The target was the bacterial divalent-cation tolerance protein CutA.

Target sequence: MKAVTLYITCSDETEARAIGKQLLTERLVACINILPAIQSLYWWNDEIQDDSETAFFAKTTEDKVDQIIKRIGELHSYDCPCVVALPIEKGNPAFLDWIVEQTKN

Starting nanobody, numbered sequentially along the chain: EVQLQASGGGFVQPGGSLRLSCAASGYTGSIRLIGWFRQAPGKEREFVSAILWVEFVLTYYADSVKGRFTISRDNSKNTVYLQMNSLRAEDTATYYCAPAKLRPKTFYGDDSAYWGQGTQVTVSS

This is the structural model for those sequences.
């Protein structure tokens, strides 16, 4: 099974931790890495906004991505959360194997 | 269709307490985030507090009410509560509850839902 990284943004670190721990508990992801403060610039009401958010990466397998996107939609405070998959072209083979092992049910 | 109805307002002296209730009727299974909003005469409606209730619970508060107000939810009764302590004159407003939506910095209410008439809170000596 092929390993993949997801990039997710959240309103704050508390939400990122809550969602991340829930995904870990469900064995949908092997690990998460939280970026506690990012600056997000985006259009809203025809004005460019400049807000603080929290982001996290989640390491998982390709076959779990659709389920994770659905679960994040169910758990997330945003009505349109950022959840995107980033392919892993190469990596430490032992780490990639570990990702697969941790996401087995 | 979901209807949310706020109740429990009243007249109270500064420093007093009130507990507001937000009762839901209709299908509530897809509503994850419920918020309290308030509007004083001549002012725009502003965010007060919100609760996200999924496999975990997160609560949010406007800076002006942090430490004084507590939001909670009883899913068995389809009811959200706002416990308001240490009330001040500036808390005087009509309070509404509604399904909420969040962008990073802004809570706003879902205009497609019925908000009801709200409940009046008056804080005066």
């Amino acid at each position: 099974m092929k390993a993949v990284t997801l990039y997710i943004t959240c309103s704050d670190e508390t939400e990122a931790r809550a969602i991340g721990k829930q995904l870990l508990t469900e064995r949908l992801v092997a690990c998460i890495n939280i970026l506690p403060a990012i600056q997000s610039l985006y259009w809203w009401n025809d004005e460019i906004q400049d807000d603080s958010e929290t982001a996290f990466f989640a390491k998982t397998t390709e076959d779990k991505v659709d389920q994770i996107i659905k679960r994040i939609g169910e758990l997330h405070s945003y009505d349109c959360p950022c959840v995107v998959a980033l392919p892993i072209e190469k990596g430490n083979p032992a780490f990639l194997d570990w990702i697969v092992e941790q996401t087995k049910n | 269709e979901v209807q949310l109805q706020a109740s429990g307002g009243g007249f109270v002296q500064p420093g007093g307490s009130l507990r507001l209730s937000c009762a839901a009727s209709g299908y509530t299974g897809s509503i994850r985030l419920i918020g309290w909003f308030r509007q004083a005469p001549g002012k725009e409606r502003e965010f007060v507090s919100a609760i996200l209730w999924v496999e975990f619970v997160l609560t949010y508060y406007a800076d002006s009410v942090k430490g004084r107000f507590t939001i909670s939810r009883d899913n068995s009764k389809n009811t959200v509560y706002l416990q308001m302590n240490s009330l001040r004159a500036e808390d005087t407003a009509t309070y509404y509850c509604a399904p909420a939506k969040l962008r990073p910095k802004t809570f706003y209410g879902d205009d497609s839902a019925y908000w009801g008439q709200g409940t009046q809170v008056t804080v005066s000596s």

All structures and binding effects were computed, and none was measured.

The first candidate put P104→I in the binder's CDR3 and was predicted to bind the target better. Proline had touched target Y42, D51, E53 and Y78. Isoleucine kept these except D51, and binder K105 gained a hydrogen bond to the backbone of target S52. Removing the proline ring may have let the loop settle more favorably while keeping a nonpolar group beside the tyrosines. This became the baseline.

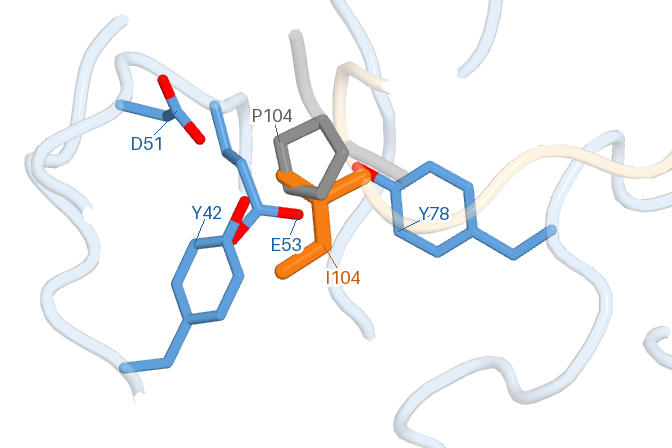
P104→I among target Y42, D51, E53 and Y78, with the old side chain in gray, the new one in orange and target residues in blue. Here and below, any dashes link polar atoms that lie close in one sampled model; the text goes by what most predictions agree on, which may be fewer bonds.

With T106→L in CDR3, predicted affinity held about level. Threonine had only grazed W44 on a target strand, whereas leucine lay against it, and binder Y60 picked up a hydrogen bond to target S77. Leucine is a reasonable partner for an indole ring, but the added contact brought no clear benefit, and the baseline stayed.

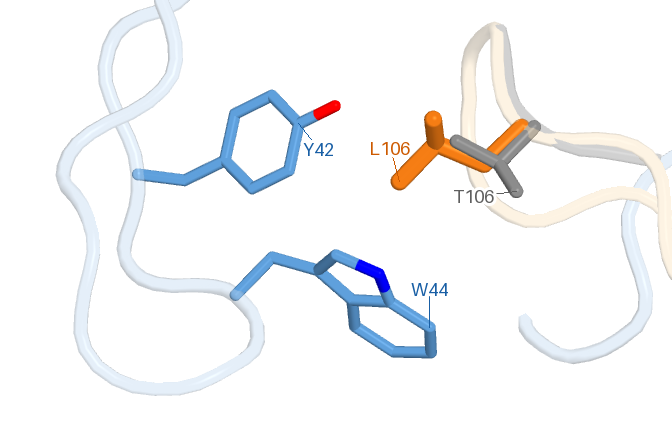
T106→L near target Y42 and W44.

K101→R, also in CDR3, likely left complex formation unaffected. Lysine had hardly reached the target's loop residue D79. Arginine made fuller contact but formed no salt bridge, so exchanging one positive side chain for another seemed to matter little here. K101 was kept.

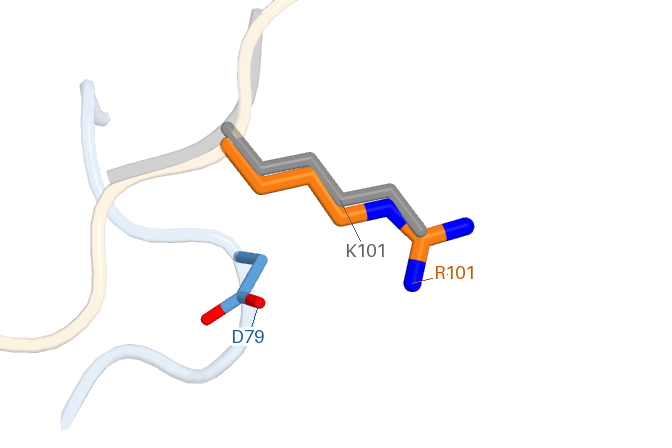
K101→R beside target D79.

F56→Y/I104→V against the baseline: predicted binding favored the baseline. In CDR2, tyrosine preserved the phenylalanine's contacts with the target's helical A18, I19 and L75 and added a hydrogen bond to the L75 backbone. Valine at 104 traded target Y78 for D51, while binder L58 reached target T14. The cost could have come from a hydroxyl in a nonpolar patch, from the shorter side chain at 104, or from both.

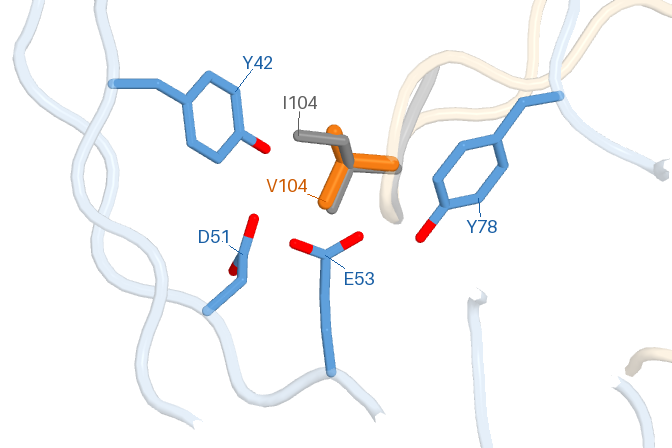
I104→V with target Y42, D51, E53 and Y78.

Predicted affinity for the F56→L/Y108→W candidate went down. Leucine still met target A18, I19 and L75, though it had no broad ring to offer them. In CDR3, Y108 had been hydrogen bonding to target D79, and tryptophan rested against target W44 instead. Binder R32 and Y60 gained contacts with target S77, but binder E55 came close to the like-charged target E74. No single cause could be picked out, and both changes were dropped.

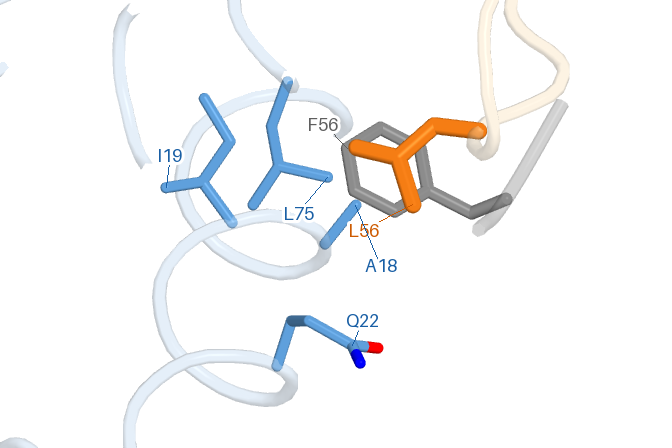
F56→L with target A18, I19, Q22 and L75.

V54→N/L102→V made the binder much worse in the prediction. In CDR2, valine's nonpolar contact with target L75 gave way to a hydrogen bond from asparagine to that residue's backbone. In CDR3, V102 still touched target S77 and Y78 and kept the main-chain hydrogen bond with D79. New contacts from binder Y60, R103 and K105 did not compensate. Poorer cover of the L75 side chain was a plausible cause, as was the reduced bulk at 102.

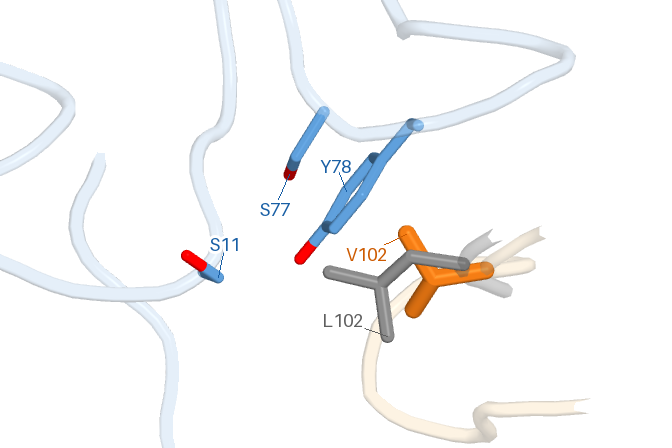
L102→V with target S11, S77 and Y78.

As a result of Y108→N, computed affinity decreased. Tyrosine had hydrogen bonded to target D79, while the shorter asparagine made no lasting contact with the target. This lone change showed that asparagine was a poorer fit, but not whether the difference lay in the lost bond or in the way the residue supported CDR3. The baseline kept Y108.

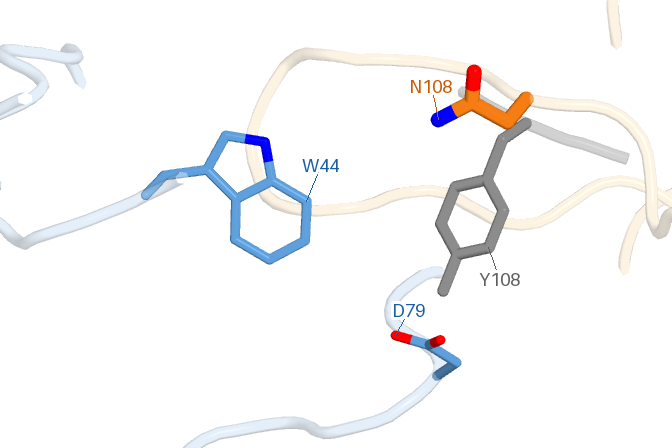
Y108→N near target W44 and D79.

R32→K/L102→R likely favored complex formation. In CDR1, arginine had touched target E74 and hydrogen bonded to the backbone of H76 and Y78; lysine bonded to the backbone of G73 and H76 instead. R102 retained leucine's contacts with target S77, Y78 and D79 and added hydrogen bonds to S11 and S77. Arginine's long stem and polar tip appeared well suited to these loops, which offer both an aromatic surface and serine hydroxyls. The two changes were not separated, and both entered the baseline.

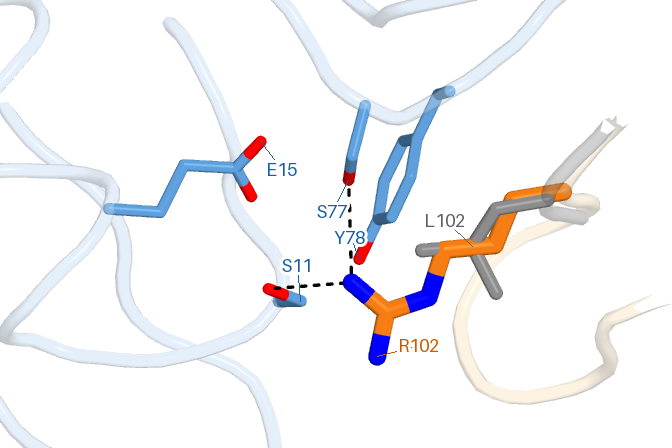
L102→R with target S11, E15, S77 and Y78.

E55→Q/F56→I against the baseline: a large predicted advantage to the baseline. Glutamate in CDR2 had lain against target Q22 and L75 and formed a salt bridge with R71, despite the nearby negative E26. Neutral glutamine was left with only a hydrogen bond to R71. Isoleucine at 56 kept target A18 and L75 but lost I19. Charge pairing and nonpolar contact on the target helices had thus thinned together, and either could explain the drop.

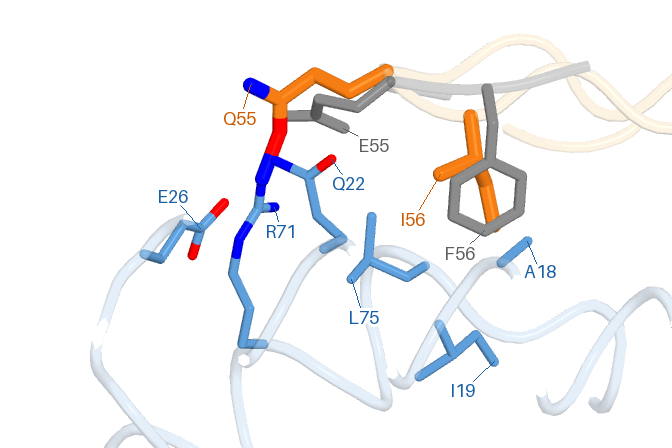
E55→Q/F56→I with target A18, I19, Q22, E26, R71 and L75.

Predicted affinity for the F56→V/R103→K candidate fell sharply. Valine reached only target A18, giving up I19 and L75. In CDR3, lysine stayed against target W44 but did not reproduce arginine's salt bridge with D79. Valine was probably too small to span the helical patch, though the missing bridge might also have contributed. Neither change was kept.

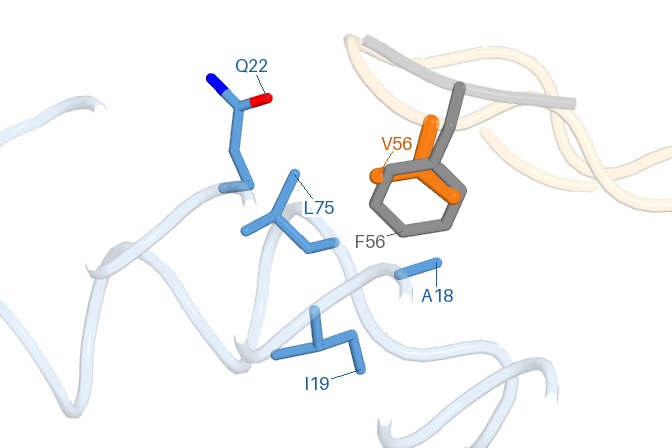
F56→V with target A18, I19, Q22 and L75.

L58→T/R102→N was modelled as binding the target far worse. CDR2's leucine had leaned on E15 in a target helix, whereas threonine merely brushed T14. Asparagine at 102 maintained the contacts with target S77, Y78 and D79 but lost the hydrogen bond to S11, and binder K105 came away from target D51. Both replacements were smaller, suggesting that polarity could not make up for lost reach.

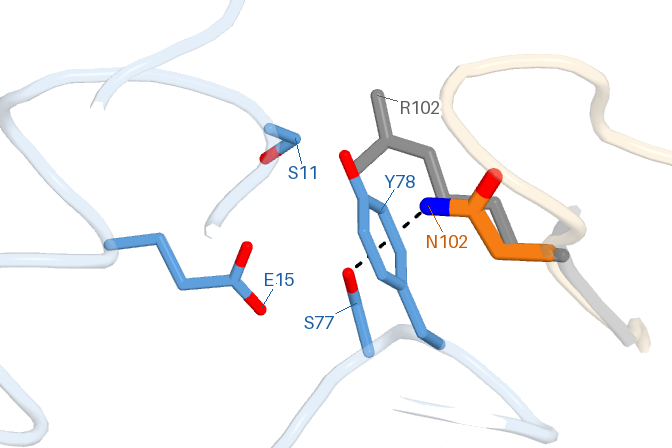
R102→N with target S11, E15, S77 and Y78.

With L52→T/R103→Y, expected affinity decreased. Leucine in CDR2 had contacted target S77, and threonine found no stable partner. Tyrosine at 103 lay against target Y42 and W44 but could not form the salt bridge with D79. Binder K32 and L58 gained contacts, while binder E55 lost target L75. The added aromatic contact apparently did not cover these losses, and the baseline stood.

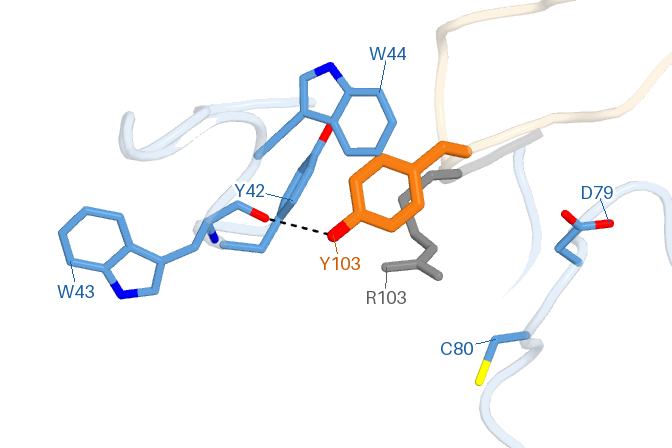
R103→Y with target Y42, W43, W44, D79 and C80.

E55→D likely made little difference to complex formation. Aspartate reproduced glutamate's contacts with target Q22 and L75, its salt bridge with R71 and its closeness to E26. This CDR2 position therefore tolerated a shorter side chain, at least when the negative charge remained. With no clear gain, E55 was retained.

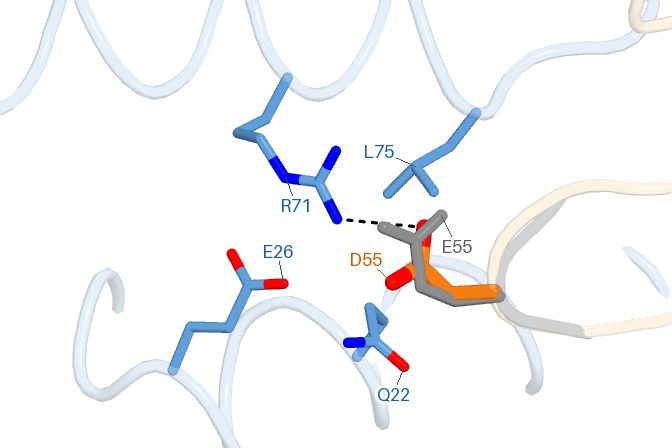
E55→D with target Q22, E26, R71 and L75.

I104→M/Y108→R against the baseline: the predicted binding advantage went to the candidate. Isoleucine had been touching target Y42, D51, E53 and Y78, but methionine touched only Y42. Arginine at 108 gave up the hydrogen bond to target D79 and had no persistent contact. Binder K105 gained target Y78 and lost a hydrogen bond to the S11 backbone. These contacts did not explain the improvement, although extra positive charge near an acidic surface might have helped. Both changes were carried forward.

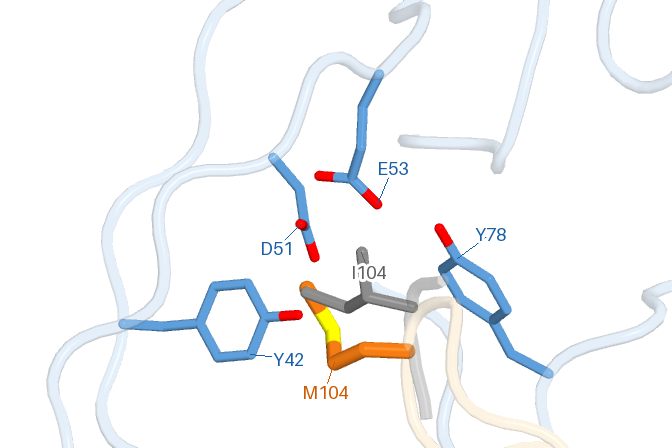
I104→M with target Y42, D51, E53 and Y78.

Predicted affinity for the L52→T/K105→I candidate went down steeply. Threonine again lost target S77. In CDR3, lysine had stretched across target S11, D51 and Y78 and hydrogen bonded to the S52 backbone, whereas isoleucine only skimmed D51. Extra contacts from binder K32 and L33 were no remedy. A short, uncharged side chain seemed a poor match for this polar surface, but the change at 52 could have shared the blame.

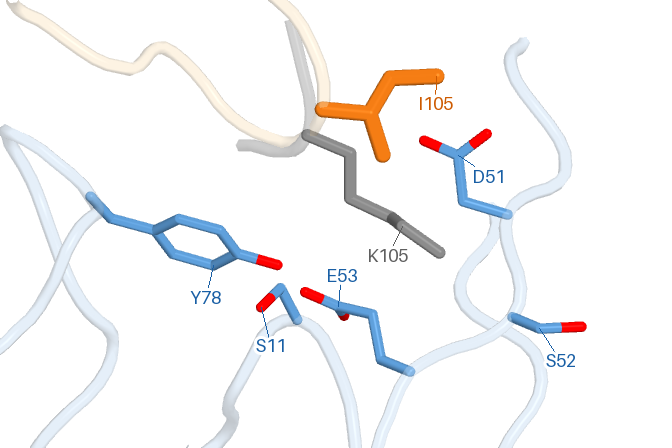
K105→I with target S11, D51, S52, E53 and Y78.

R103→K/M104→Y was predicted to bind much as the baseline did. Lysine again kept target W44 without bridging to D79, and tyrosine contacted target E53 as well as Y42. Binder T106 gained target W44, while binder K105 lost Y78. The salt bridge was therefore dispensable in this combination, perhaps because the gains offset it. This also pointed toward valine in the earlier F56→V/R103→K loss, although the backgrounds differed. The baseline was unchanged.

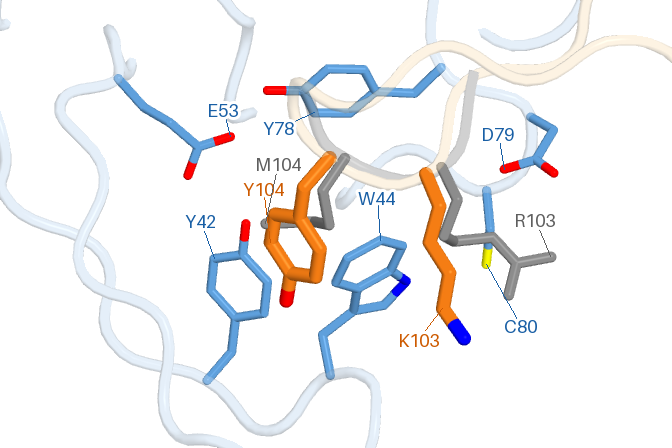
R103→K/M104→Y with target Y42, W44, E53, Y78, D79 and C80.

As a result of R102→Y/T106→A, modelled affinity dropped a long way. Tyrosine touched target S11, S77 and Y78 but lacked arginine's side-chain hydrogen bonds, and its main-chain bond moved from D79 to S77. Neither threonine nor alanine at 106 held a target contact. Binder L52, M104 and K105 lost contacts as F56, L58 and K101 gained others. The rigid ring at 102 may have displaced the loop, though an indirect effect of alanine was not excluded.

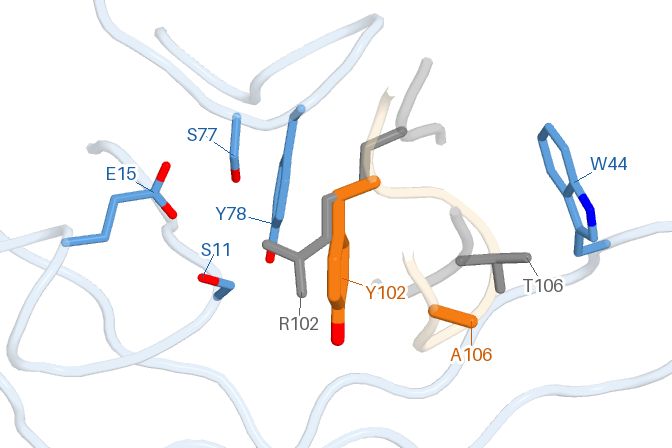
R102→Y/T106→A with target S11, E15, W44, S77 and Y78.

R102→L/M104→F likely disfavored complex formation strongly. Restoring leucine preserved the contacts with target S77, Y78 and D79 but removed the hydrogen bonds to the serines. Phenylalanine stayed against target Y42 and added a backbone hydrogen bond to it. Binder Y60 and K105 gained hydrogen bonds, and K105 lost target Y78. Since an aromatic residue at 104 had been tolerated in another pairing, the loss of R102 was the more likely cause.

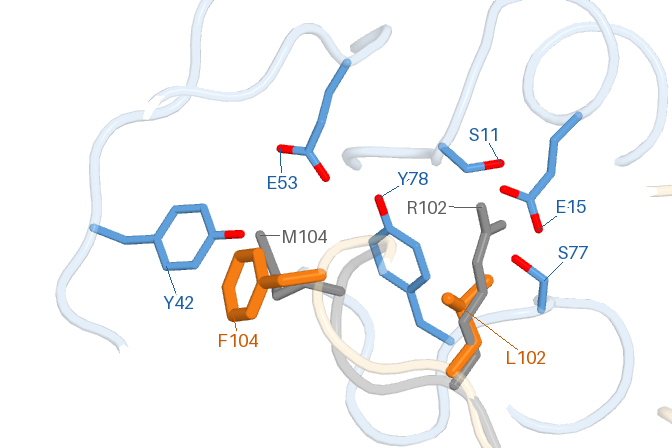
R102→L/M104→F with target S11, E15, Y42, E53, S77 and Y78.

L52→Y/E55→T against the baseline: predicted binding favored the baseline by a wide margin. Tyrosine extended leucine's contact with target S77 to L75 and H76, hydrogen bonding to the backbone of both. Threonine at 55 hydrogen bonded to target Q22 but had no salt bridge with R71. The missing charge pair may have outweighed the new bonds, or the bulky tyrosine may have fitted less well than its contacts implied. Both changes were discarded.

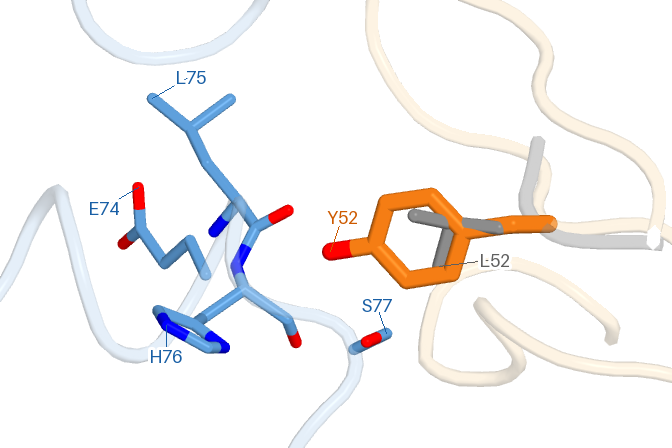
L52→Y with target E74, L75, H76 and S77.

The best design overall was the baseline established by I104→M/Y108→R. Relative to the start it carried R32→K/L102→R/P104→M/Y108→R. It was predicted to bind far better than the starting nanobody, and its interface was modelled with confidence.

Final sequence: EVQLQASGGGFVQPGGSLRLSCAASGYTGSIKLIGWFRQAPGKEREFVSAILWVEFVLTYYADSVKGRFTISRDNSKNTVYLQMNSLRAEDTATYYCAPAKRRMKTFRGDDSAYWGQGTQVTVSS

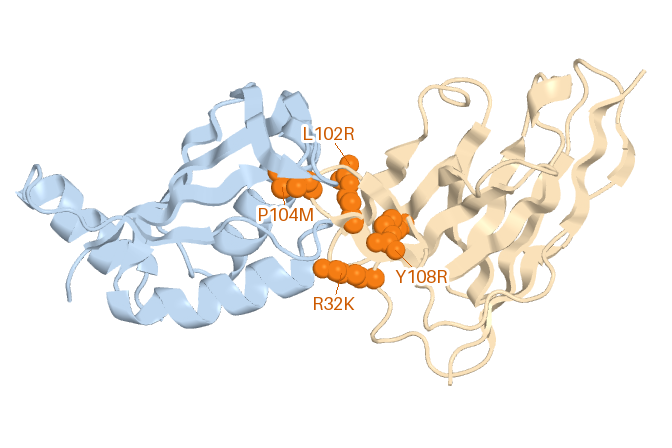
The whole final complex, with the target in pale blue, the binder in pale orange and the side chains that differ from the start as orange spheres.

On the target helices, the predictions favored nonpolar cover next to a negative charge. Binder F56 spanned target A18, I19 and L75, with V54 also on L75 and L58 on E15. Binder position 55 paired with target R71 and accepted either glutamate or aspartate. Along the adjoining target loop, binder K32 bonded to the backbone of G73 and H76, and L52 rested on S77.

From CDR3, the predictions favored long, positively charged side chains able to combine surface contact with polar bonds. Binder R102 linked target S11, S77, Y78 and D79; R103 covered W44 and paired with D79; and K105 reached S11, D51, S52 and Y78. Position 104 sat on target Y42, where isoleucine improved on proline and methionine did well together with R108. Added contact from positions 101 and 106 brought no clear gain.

The predictions argued against replacing F56, particularly with a small branched residue, and against neutralizing 55, shrinking 52 or 58, putting asparagine at 54 or 108, or giving up R102 or K105. Most of this evidence came from paired changes, so the individual assignments remained inferences. New hydrogen bonds often appeared in candidates with weaker predicted binding, and were no dependable substitute for the existing nonpolar contacts and charge pairs.